Nanobody rounds against the DUF1795 domain-containing protein from Mesorhizobium

The target is a DUF1795 domain-containing protein from Mesorhizobium, and the binder is a nanobody. Both chains are numbered sequentially as shown.

Target sequence: MRLPATILFLLSITAPAVAGEISEPAKGVTLTYNNKLWWARLDQRDIVLSCMASACGGDCDVVLTMTPTGLTSHEFFDRYRNEINKNTIVEASTYGLDPVVIDKPTIVTINGRDVSQSSVRLRSPGPARTWMVVEEASFGVVTLTCNSSEGEYEIARKTWLDLVKGILIPKE
Starting nanobody, the first baseline: QVQLVESGGALVQPGGSLRLSCAASGFRHIPLQMRWYRQAPGKEREWVAGMFLPFRLKSYEDSVKGRFTISRDDARNTVYLQMNSLKPEDTAVYYCNVLAGTSYWGQGTQVTVSS

The predicted pose of the binder on its target:
Amino acid sequence: MRLPATILFLLSITAPAVAGEISEPAKGVTLTYNNKLWWARLDQRDIVLSCMASACGGDCDVVLTMTPTGLTSHEFFDRYRNEINKNTIVEASTYGLDPVVIDKPTIVTINGRDVSQSSVRLRSPGPARTWMVVEEASFGVVTLTCNSSEGEYEIARKTWLDLVKGILIPKE
Amino acid sequence: QVQLVESGGALVQPGGSLRLSCAASGFRHIPLQMRWYRQAPGKEREWVAGMFLPFRLKSYEDSVKGRFTISRDDARNTVYLQMNSLKPEDTAVYYCNVLAGTSYWGQGTQVTVSS
């Protein structure tokens, strides 16, 4: 029985899309990611990803950063839930970005982990979307900040969810 | 489009003070963090101080705590690093770094602390 060309073609398409892996050395936070979609690099204490394909939005940027807060996780999440949209709107407005809250911060479970997610639309020079995920760590917080044009957001956001699943925060 | 303009680097005696400024403009995405890094000759660039902008939450490397203060002037869209009790070990090029969609770096300003 011959394998049909379609099966061989599908195996070629589904060959490991895999696993780039990059770690921030001071805190040990690690990201696994699809290295056919993303070019990932360390920029000091940040993991920076540039989209290399239309499947991640083509013109989108992602940063994974570690923020020592000096707060317990409960103090930071309480403040995050109550203040982050207001304060983010103030910052965006200060730089003339004309922001609108689209998704208020909510706690969701992704890959068995509770994270806070929110999103903002920026109309100037825009339109653009920013999706933010905040996750608790012993030193403070890990933040994934994901940005795209408005038109690419729905496609790009699916790939950003995959990035969140690839975050590993060492327990201490 | 994004512009980070650092200023205030100078030659100063030990025990002196300087204020560095970073004026930032042209962002297309929300600036969430502003930081200061420094690089001494022959050393790797190191983080000095940072501000998580939504909460104005300040953090500092241990060697500068109590001597350096990060602050922000909303009216000028400028972040400052006030450096007091300067030591020869503080001699470095100081860089502004901003996270706004992605990471952006200024060109640096030289601080020299010497007798």
């Amino acid at each position: 029985m011959r394998l049909p060309a379609t099966i061989l073609f599908l195996l070629s398409i589904t060959a490991p899309a895999v696993a780039g892996e990059i770690s921030e050395p001071a805190k040990g936070v690690t990201l696994t990611y699809n290295n056919k979609l993303w070019w990932a690099r360390l920029d000091q204490r940040d993991i920076v990803l540039s989209c290399m394909a239309s499947a991640c939005g083509g013109d989108c940027d992602v940063v994974l950063t570690m923020t020592p807060t000096g707060l317990t996780s409960h103090e930071f999440f309480d403040r995050y839930r109550n203040e982050i949209n207001k304060n983010t709107i103030v910052e965006a407005s200060t730089y003339g970005l004309d922001p609108v809250v689209i998704d208020k911060p909510t706690i969701v479970t992704i890959n068995g982990r509770d994270v806070s997610q929110s999103s903002v639309r920026l109309r100037s020079p825009g339109p653009a979307r920013t999706w933010m995920v905040v996750e608790e760590a012993s030193f403070g917080v890990v933040t994934l900040t994901c940005n795209s044009s408005e038109g690419e957001y729905e496609i790009a956001r699916k790939t950003w969810l995959d990035l969140v699943k690839g975050i590993l925060i060492p327990k201490e | 489009q994004v512009q980070l303009v650092e200023s205030g680097g100078a030659l100063v005696q030990p025990g002196g003070s300087l204020r560095l400024s970073c004026a930032a403009s042209g962002f297309r995405h929300i600036p969430l963090q502003m930081r200061w890094y420094r690089q001494a000759p022959g050393k790797e660039r190191e983080w000095v101080a940072g501000m998580f902008l939504p909460f104005r939450l300040k953090s500092y490397e241990d060697s500068v705590k109590g001597r350096f203060t990060i602050s922000r002037d909303d009216a000028r869209n400028t972040v400052y690093l006030q450096m007091n009790s300067l030591k020869p070990e503080d001699t470095a090029v100081y860089y502004c770094n901003v996270l706004a969609g992605t990471s952006y770096w200024g060109q640096g300003t030289q601080v020299t602390v010497s007798s």

Every structure and every verdict on binding below comes from computation, not from an experiment, so real binding remains unknown.

Round 1 combined L53N and P54Q in CDR2 with G101V in CDR3. The trio was evaluated for its effect on binding to the target, and the predicted call was strongly unfavorable, so the baseline stayed as it was. In the baseline, L53 packed against target E91, while P54 packed against I84 and N87 and made a backbone hydrogen bond to N87. G101 only grazed D61, V63 and N147. The model could not place the new side chains reliably. Swapping two hydrophobic CDR2 residues for polar ones may have cost packing, but the three mutations cannot be separated.

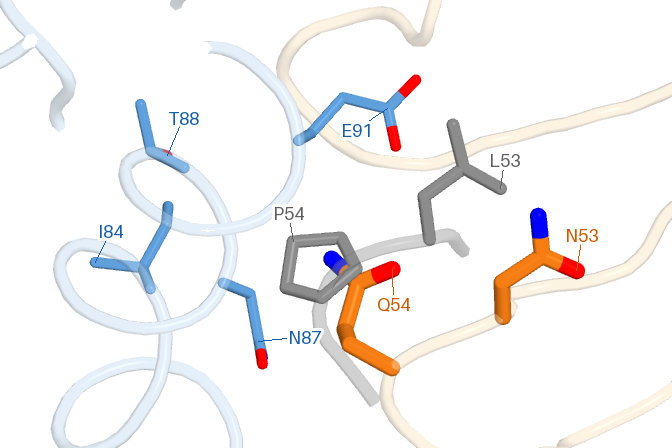
Close-up of L53N and P54Q near target residues I84, N87, T88 and E91, with the old side chains in gray, the new ones in orange and the target in blue. The close-ups each come from a single predicted structure, whose polar contacts are dashed; the discussion ignores those that don't recur across predictions.

Round 2 made one mutation in CDR1, I30M. Carrying it, the modelled complex appeared far less stable than the baseline, which was kept. I30 had packed against T88, A92, V120, L122 and T130 of the target; M30 packed against only E91 and A92. The pose also shifted, losing the salt bridge from R35 to D46 and the packing of Y37 on Q44 and of L99 on V63. Methionine is hydrophobic too, so side-chain shape probably mattered here as well as polarity.

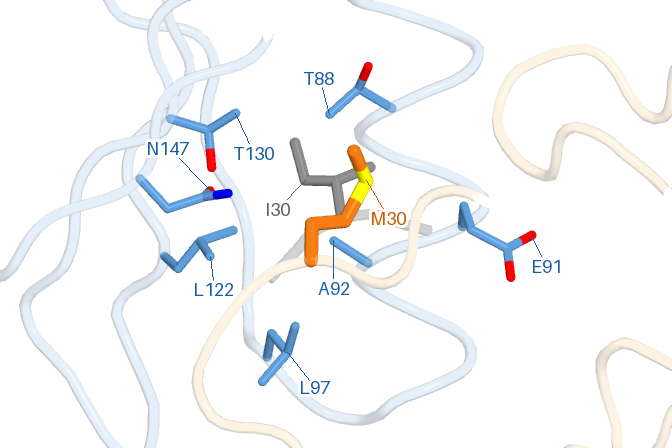
Close-up of I30M with target residues T88, E91, A92, L97, L122, T130 and N147.

Round 3 tested L53K alone, in CDR2. Seemingly, the variant's predicted affinity for the target was much lower than the baseline's, and L53 was retained. The leucine had packed against E91, and a lysine might look like a natural partner for that acidic residue. However, the binder's R56 and R72 already formed salt bridges with E91, so a third positive charge was perhaps of little use. K53 had no dependable modelled position, so its contacts cannot settle the matter.

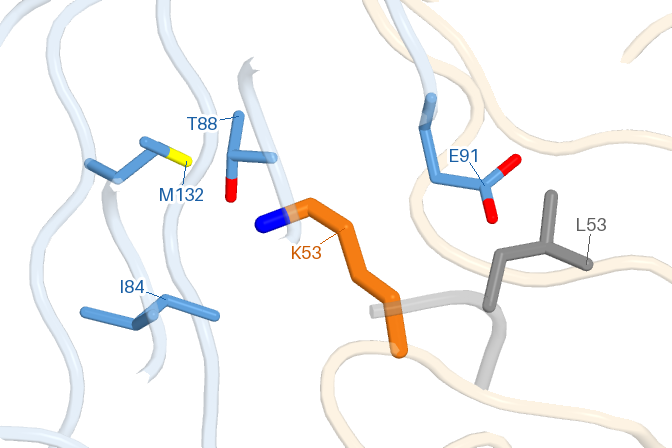
Close-up of L53K, laid onto the earlier design's pose, with target residues I84, T88, E91 and M132.

Round 4 brought together R28T and Q33N in CDR1 and G101S in CDR3. The variant was thought to leave this binder much less able to bind the target, so none of the three was carried forward. R28 had packed against P125, Q33 had lightly touched T65 and T67, and G101 had made only slight contact with D61, V63 and N147. None of the replacements was placed with confidence. Threonine is shorter than arginine and uncharged, which may have hurt at position 28, but the round does not isolate that change.

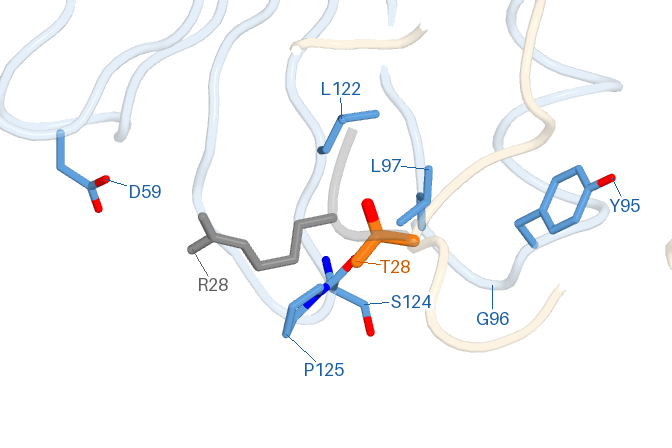
Close-up of R28T, laid onto the earlier design's pose, with target residues D59, Y95, G96, L97, L122, S124 and P125.

Round 5 paired I30L in CDR1 and L53M in CDR2 with S103H in CDR3. With all three in the binder, its affinity for the target was expected to fall sharply, and the baseline held. I30 had its broad packing around A92 and L122, L53 lay against E91, and S103 hydrogen-bonded to D43. The first two swaps kept a hydrophobic side chain, so lost hydrophobicity is not an obvious cause. Histidine is much bulkier than serine and may have fitted poorly, but the new contacts could not be resolved.

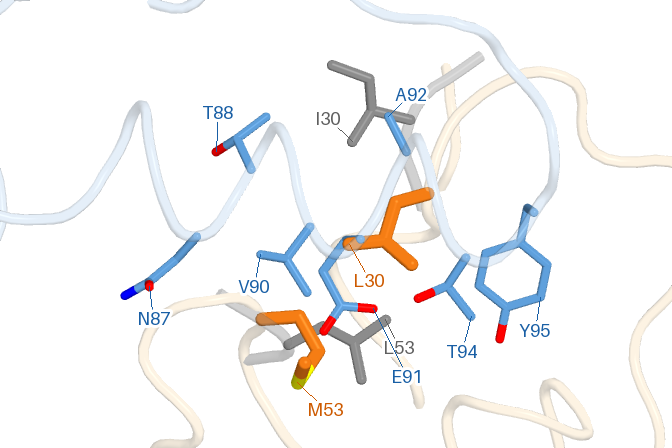
Close-up of I30L and L53M, laid onto the earlier design's pose, with target residues N87, T88, V90, E91, A92, T94 and Y95.

Round 6 returned to CDR1 with a single mutation. Mutant: I30T; predicted classification: strongly affinity-reducing. The baseline therefore kept I30, which packed against T88, A92, V120, L122 and T130. Threonine is smaller and more polar, so it probably offered too little hydrophobic surface to A92, V120 and L122. The model gave no trustworthy placement for T30.

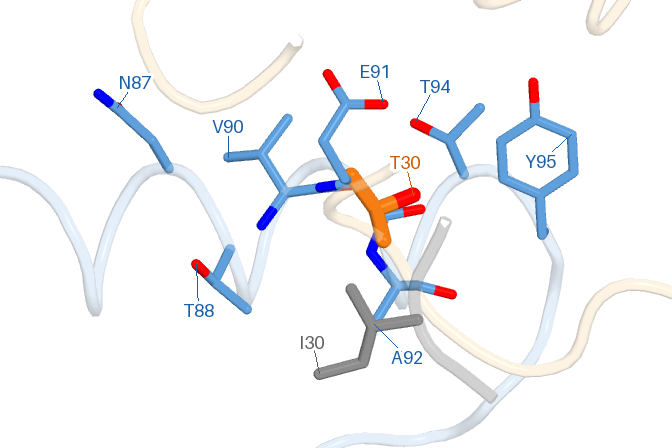
Close-up of I30T, laid onto the earlier design's pose, with target residues N87, T88, V90, E91, A92, T94 and Y95.

Round 7 changed one residue in each loop: R35Y in CDR1, S59N in CDR2 and L99R in CDR3. The set was evaluated for its effect on binding to the target, and the predicted call was strongly unfavorable; the baseline was unchanged. R35 had formed a salt bridge with target D46, L99 had packed against D46 and V63, and S59 had no steady contact. Tyrosine carries no positive charge to pair with D46, a likely part of the loss, though the other two changes came with it and no new contact could be assigned.

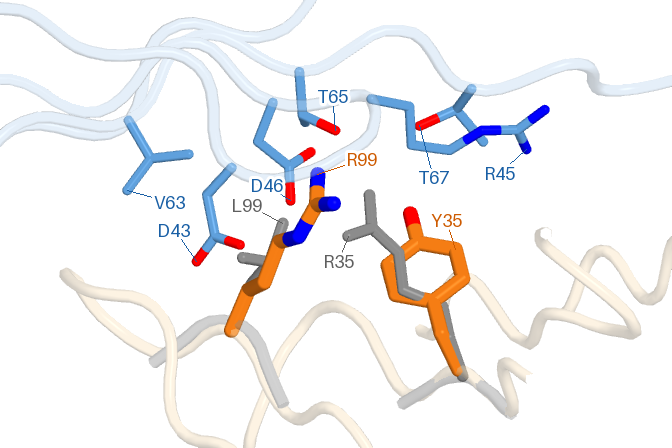
Close-up of R35Y and L99R, laid onto the earlier design's pose, with target residues D43, R45, D46, V63, T65 and T67.

Round 8 joined R28T in CDR1 to G101S and S103N in CDR3. Carrying these mutations, the complex was predicted to be far less stable than the baseline, which again went forward unaltered. R28 had packed against P125, S103 had hydrogen-bonded to D43, and G101 had made only marginal contacts. Asparagine can also form hydrogen bonds, so S103N is not an obvious culprit. With the new side chains unresolved, the contacts do not explain the result.

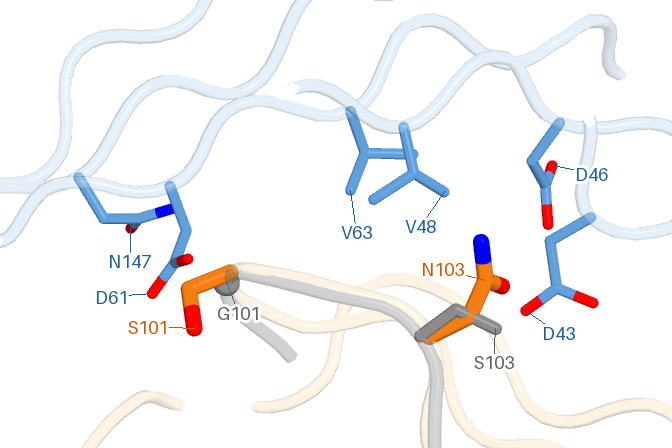
Close-up of G101S and S103N, laid onto the earlier design's pose, with target residues D43, D46, V48, D61, V63 and N147.

Round 9 changed one CDR1 residue, H29F. Seemingly, the variant's predicted affinity for the target was higher than the baseline's, and H29F became part of the new baseline. H29 had packed against N147 alone, whereas F29 packed against A128, N147 and S148. Elsewhere, R28 gained a salt bridge with D59, T102 a hydrogen bond to R41, and W47 packing on Q44, while Y37 lost its own packing on Q44. The larger hydrophobic ring probably suited A128 better than histidine did.

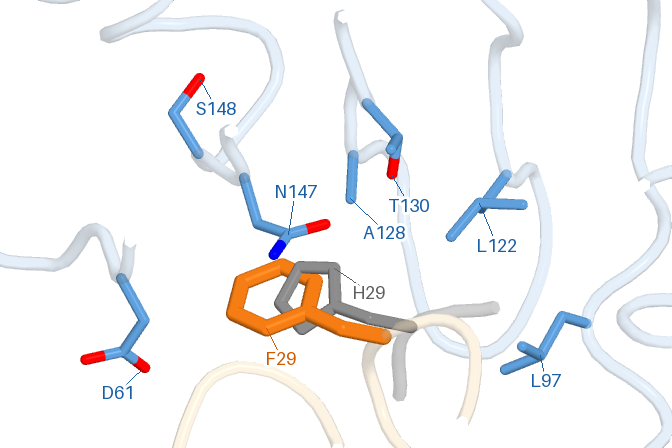
Close-up of H29F with target residues D61, L97, L122, A128, T130, N147 and S148.

Round 10 put F27M in CDR1 together with L53I and F55Y in CDR2. The variant was thought to leave this binder much less able to bind the target, so the round 9 design remained the baseline. There, F27 packed against Y95, L53 against E91, and F55 against Y80, E83 and N87. Methionine lacks the aromatic ring that F27 set against Y95, which may have contributed. The replacements had no clear modelled positions, and the mutations were not tested separately.

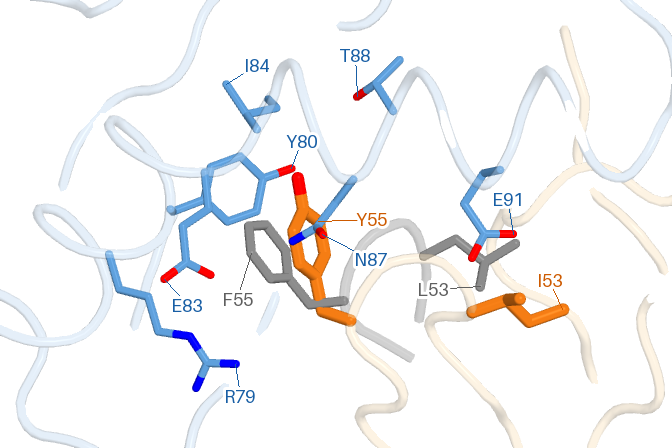
Close-up of L53I and F55Y, laid onto the earlier design's pose, with target residues R79, Y80, E83, I84, N87, T88 and E91.

Round 11 combined F27L in CDR1, L53F in CDR2 and L99I in CDR3. Should the binder carry all three, its affinity for the target was predicted to fall steeply, and the baseline did not move. L27 still packed against Y95 and F53 still packed against E91. I99, however, kept only a faint contact with V63, where L99 had packed against both D46 and V63. The pose shifted and T102 lost its hydrogen bond to R41. The weaker contact at 99 is a plausible factor, not an isolated cause.

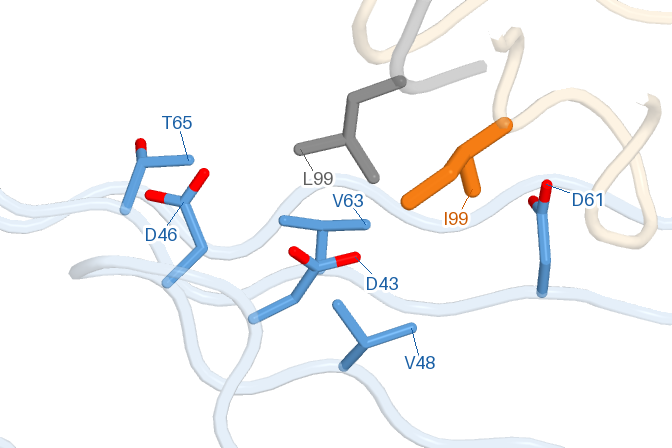
Close-up of L99I with target residues D43, D46, V48, D61, V63 and T65.

Round 12 tested one CDR1 mutation by itself. Mutant: R28T; predicted classification: strongly affinity-reducing. R28 stayed in the baseline, where it now formed a salt bridge with target D59. Threonine has no charge to offer D59, so losing that pairing is the likely reason. T28 itself could not be positioned with confidence.

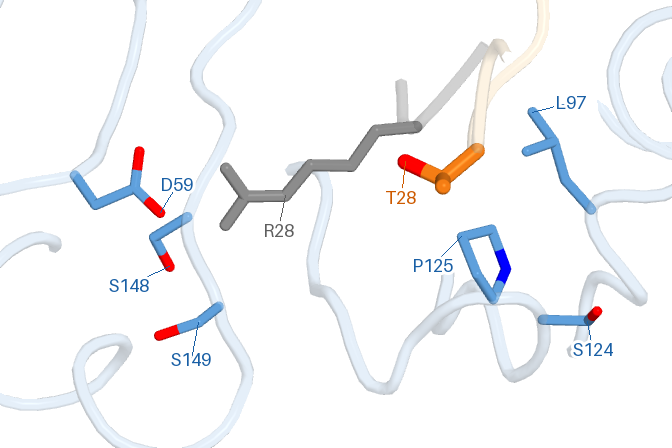
Close-up of R28T, laid onto the earlier design's pose, with target residues D59, L97, S124, P125, S148 and S149.

Round 13 grouped P54L in CDR2 with A100S and G101S in CDR3. The group was evaluated for its effect on binding to the target, and the predicted call was favorable, so all three entered the new baseline. P54 had packed against N87; L54 made a backbone hydrogen bond to N87 and packed against T88, E91 and M132. S100 gained a slight touch on V63, and S101 packed against D61, which G101 had only brushed. The hydrogen bond from T102 to R41 was lost. Leucine's hydrophobic side chain probably helped beside M132, but credit cannot be divided among the three.

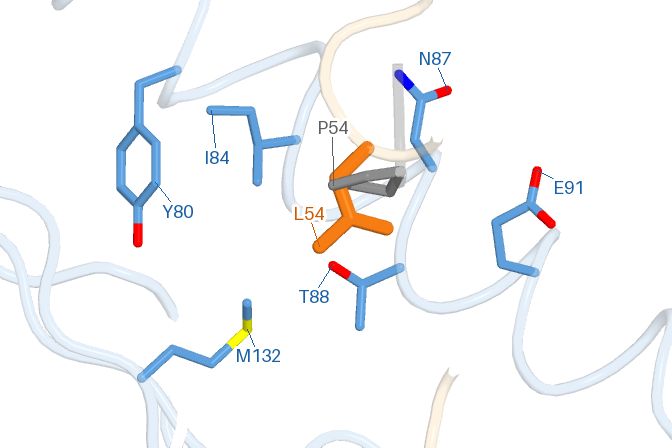
Close-up of P54L with target residues Y80, I84, N87, T88, E91 and M132.

Round 14 revisited CDR1 with F29L. Carrying it, the complex was predicted to be far less stable than the baseline, which kept F29. That phenylalanine packed against A128 and N147. Leucine is hydrophobic but not aromatic, so the ring itself probably mattered. L29 had no firm modelled placement to compare.

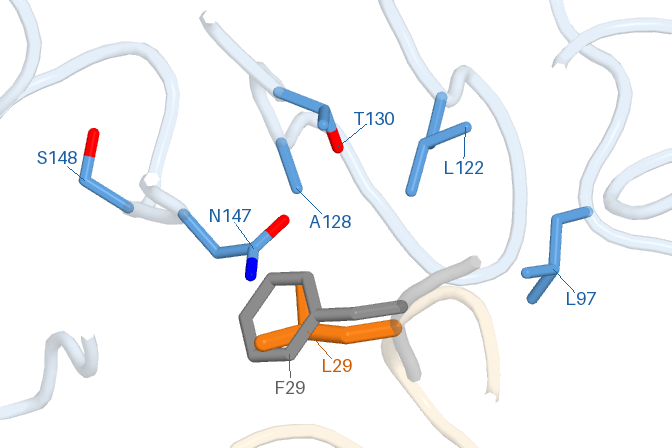
Close-up of F29L with target residues L97, L122, A128, T130, N147 and S148.

Round 15 combined R28T and L32I in CDR1 with T102G in CDR3. Seemingly, the variant's predicted affinity for the target was far lower than the baseline's, and the round 13 design stood. T28 replaced the salt bridge to D59 with faint contacts to L97, L122 and P125. I32 kept the packing on T145, while G102 lost T102's light touches on R41, D43 and V48. Packing also disappeared between I30 and T130, L54 and T88, and S101 and D61. The lost charge at 28 probably contributed, as the single mutation had also been predicted to do harm.

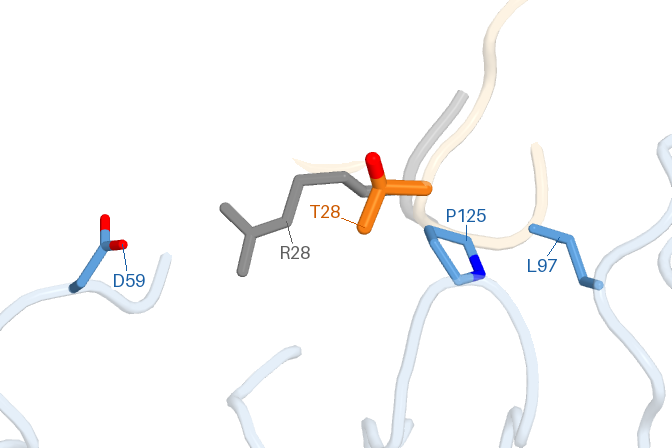
Close-up of R28T with target residues D59, L97 and P125.

The overall best was the round 13 design, which carried H29F, P54L, A100S and G101S and was predicted to bind far better than the starting nanobody.

Final sequence: QVQLVESGGALVQPGGSLRLSCAASGFRFIPLQMRWYRQAPGKEREWVAGMFLLFRLKSYEDSVKGRFTISRDDARNTVYLQMNSLKPEDTAVYYCNVLSSTSYWGQGTQVTVSS

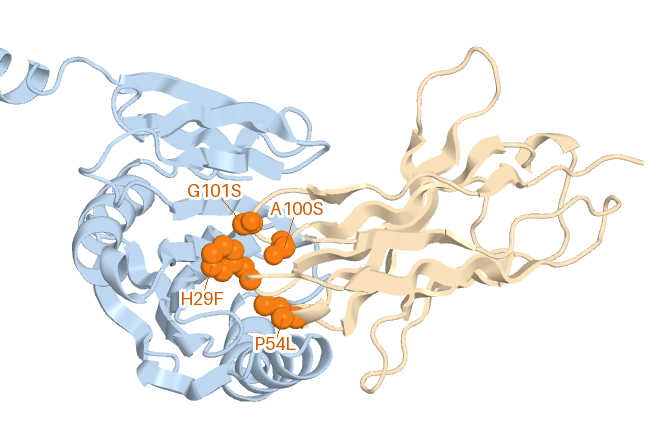
The whole final complex, with the target in pale blue, the binder in pale orange and the side chains that differ from the start as orange spheres.

For this target, the predictions favor a CDR1 that combines hydrophobic packing with well-placed positive charge. Position 30 favored isoleucine: methionine and threonine each failed alone, and leucine failed in a group. Position 29 favored phenylalanine over both histidine and leucine. Arginine at 28 should be kept to pair with D59, and R35 is best left facing D46, though it was changed only in a group. F27 beside Y95 also looks worth keeping, on similarly mixed evidence.

In CDR2, L53 should stay: lysine failed alone, and every other replacement failed in company. Leucine at 54 is favored over a polar residue, with the caution that neither was tested alone. R56 and R72, both paired with E91, were never varied. In CDR3, L99 against D46 and V63 and S103 near D43 are the safer choices, while serine at 101 was accepted only alongside P54L and A100S. Above all, avoid removing the positive charge that meets D59, or trimming the hydrophobic side chains at 29 and 30.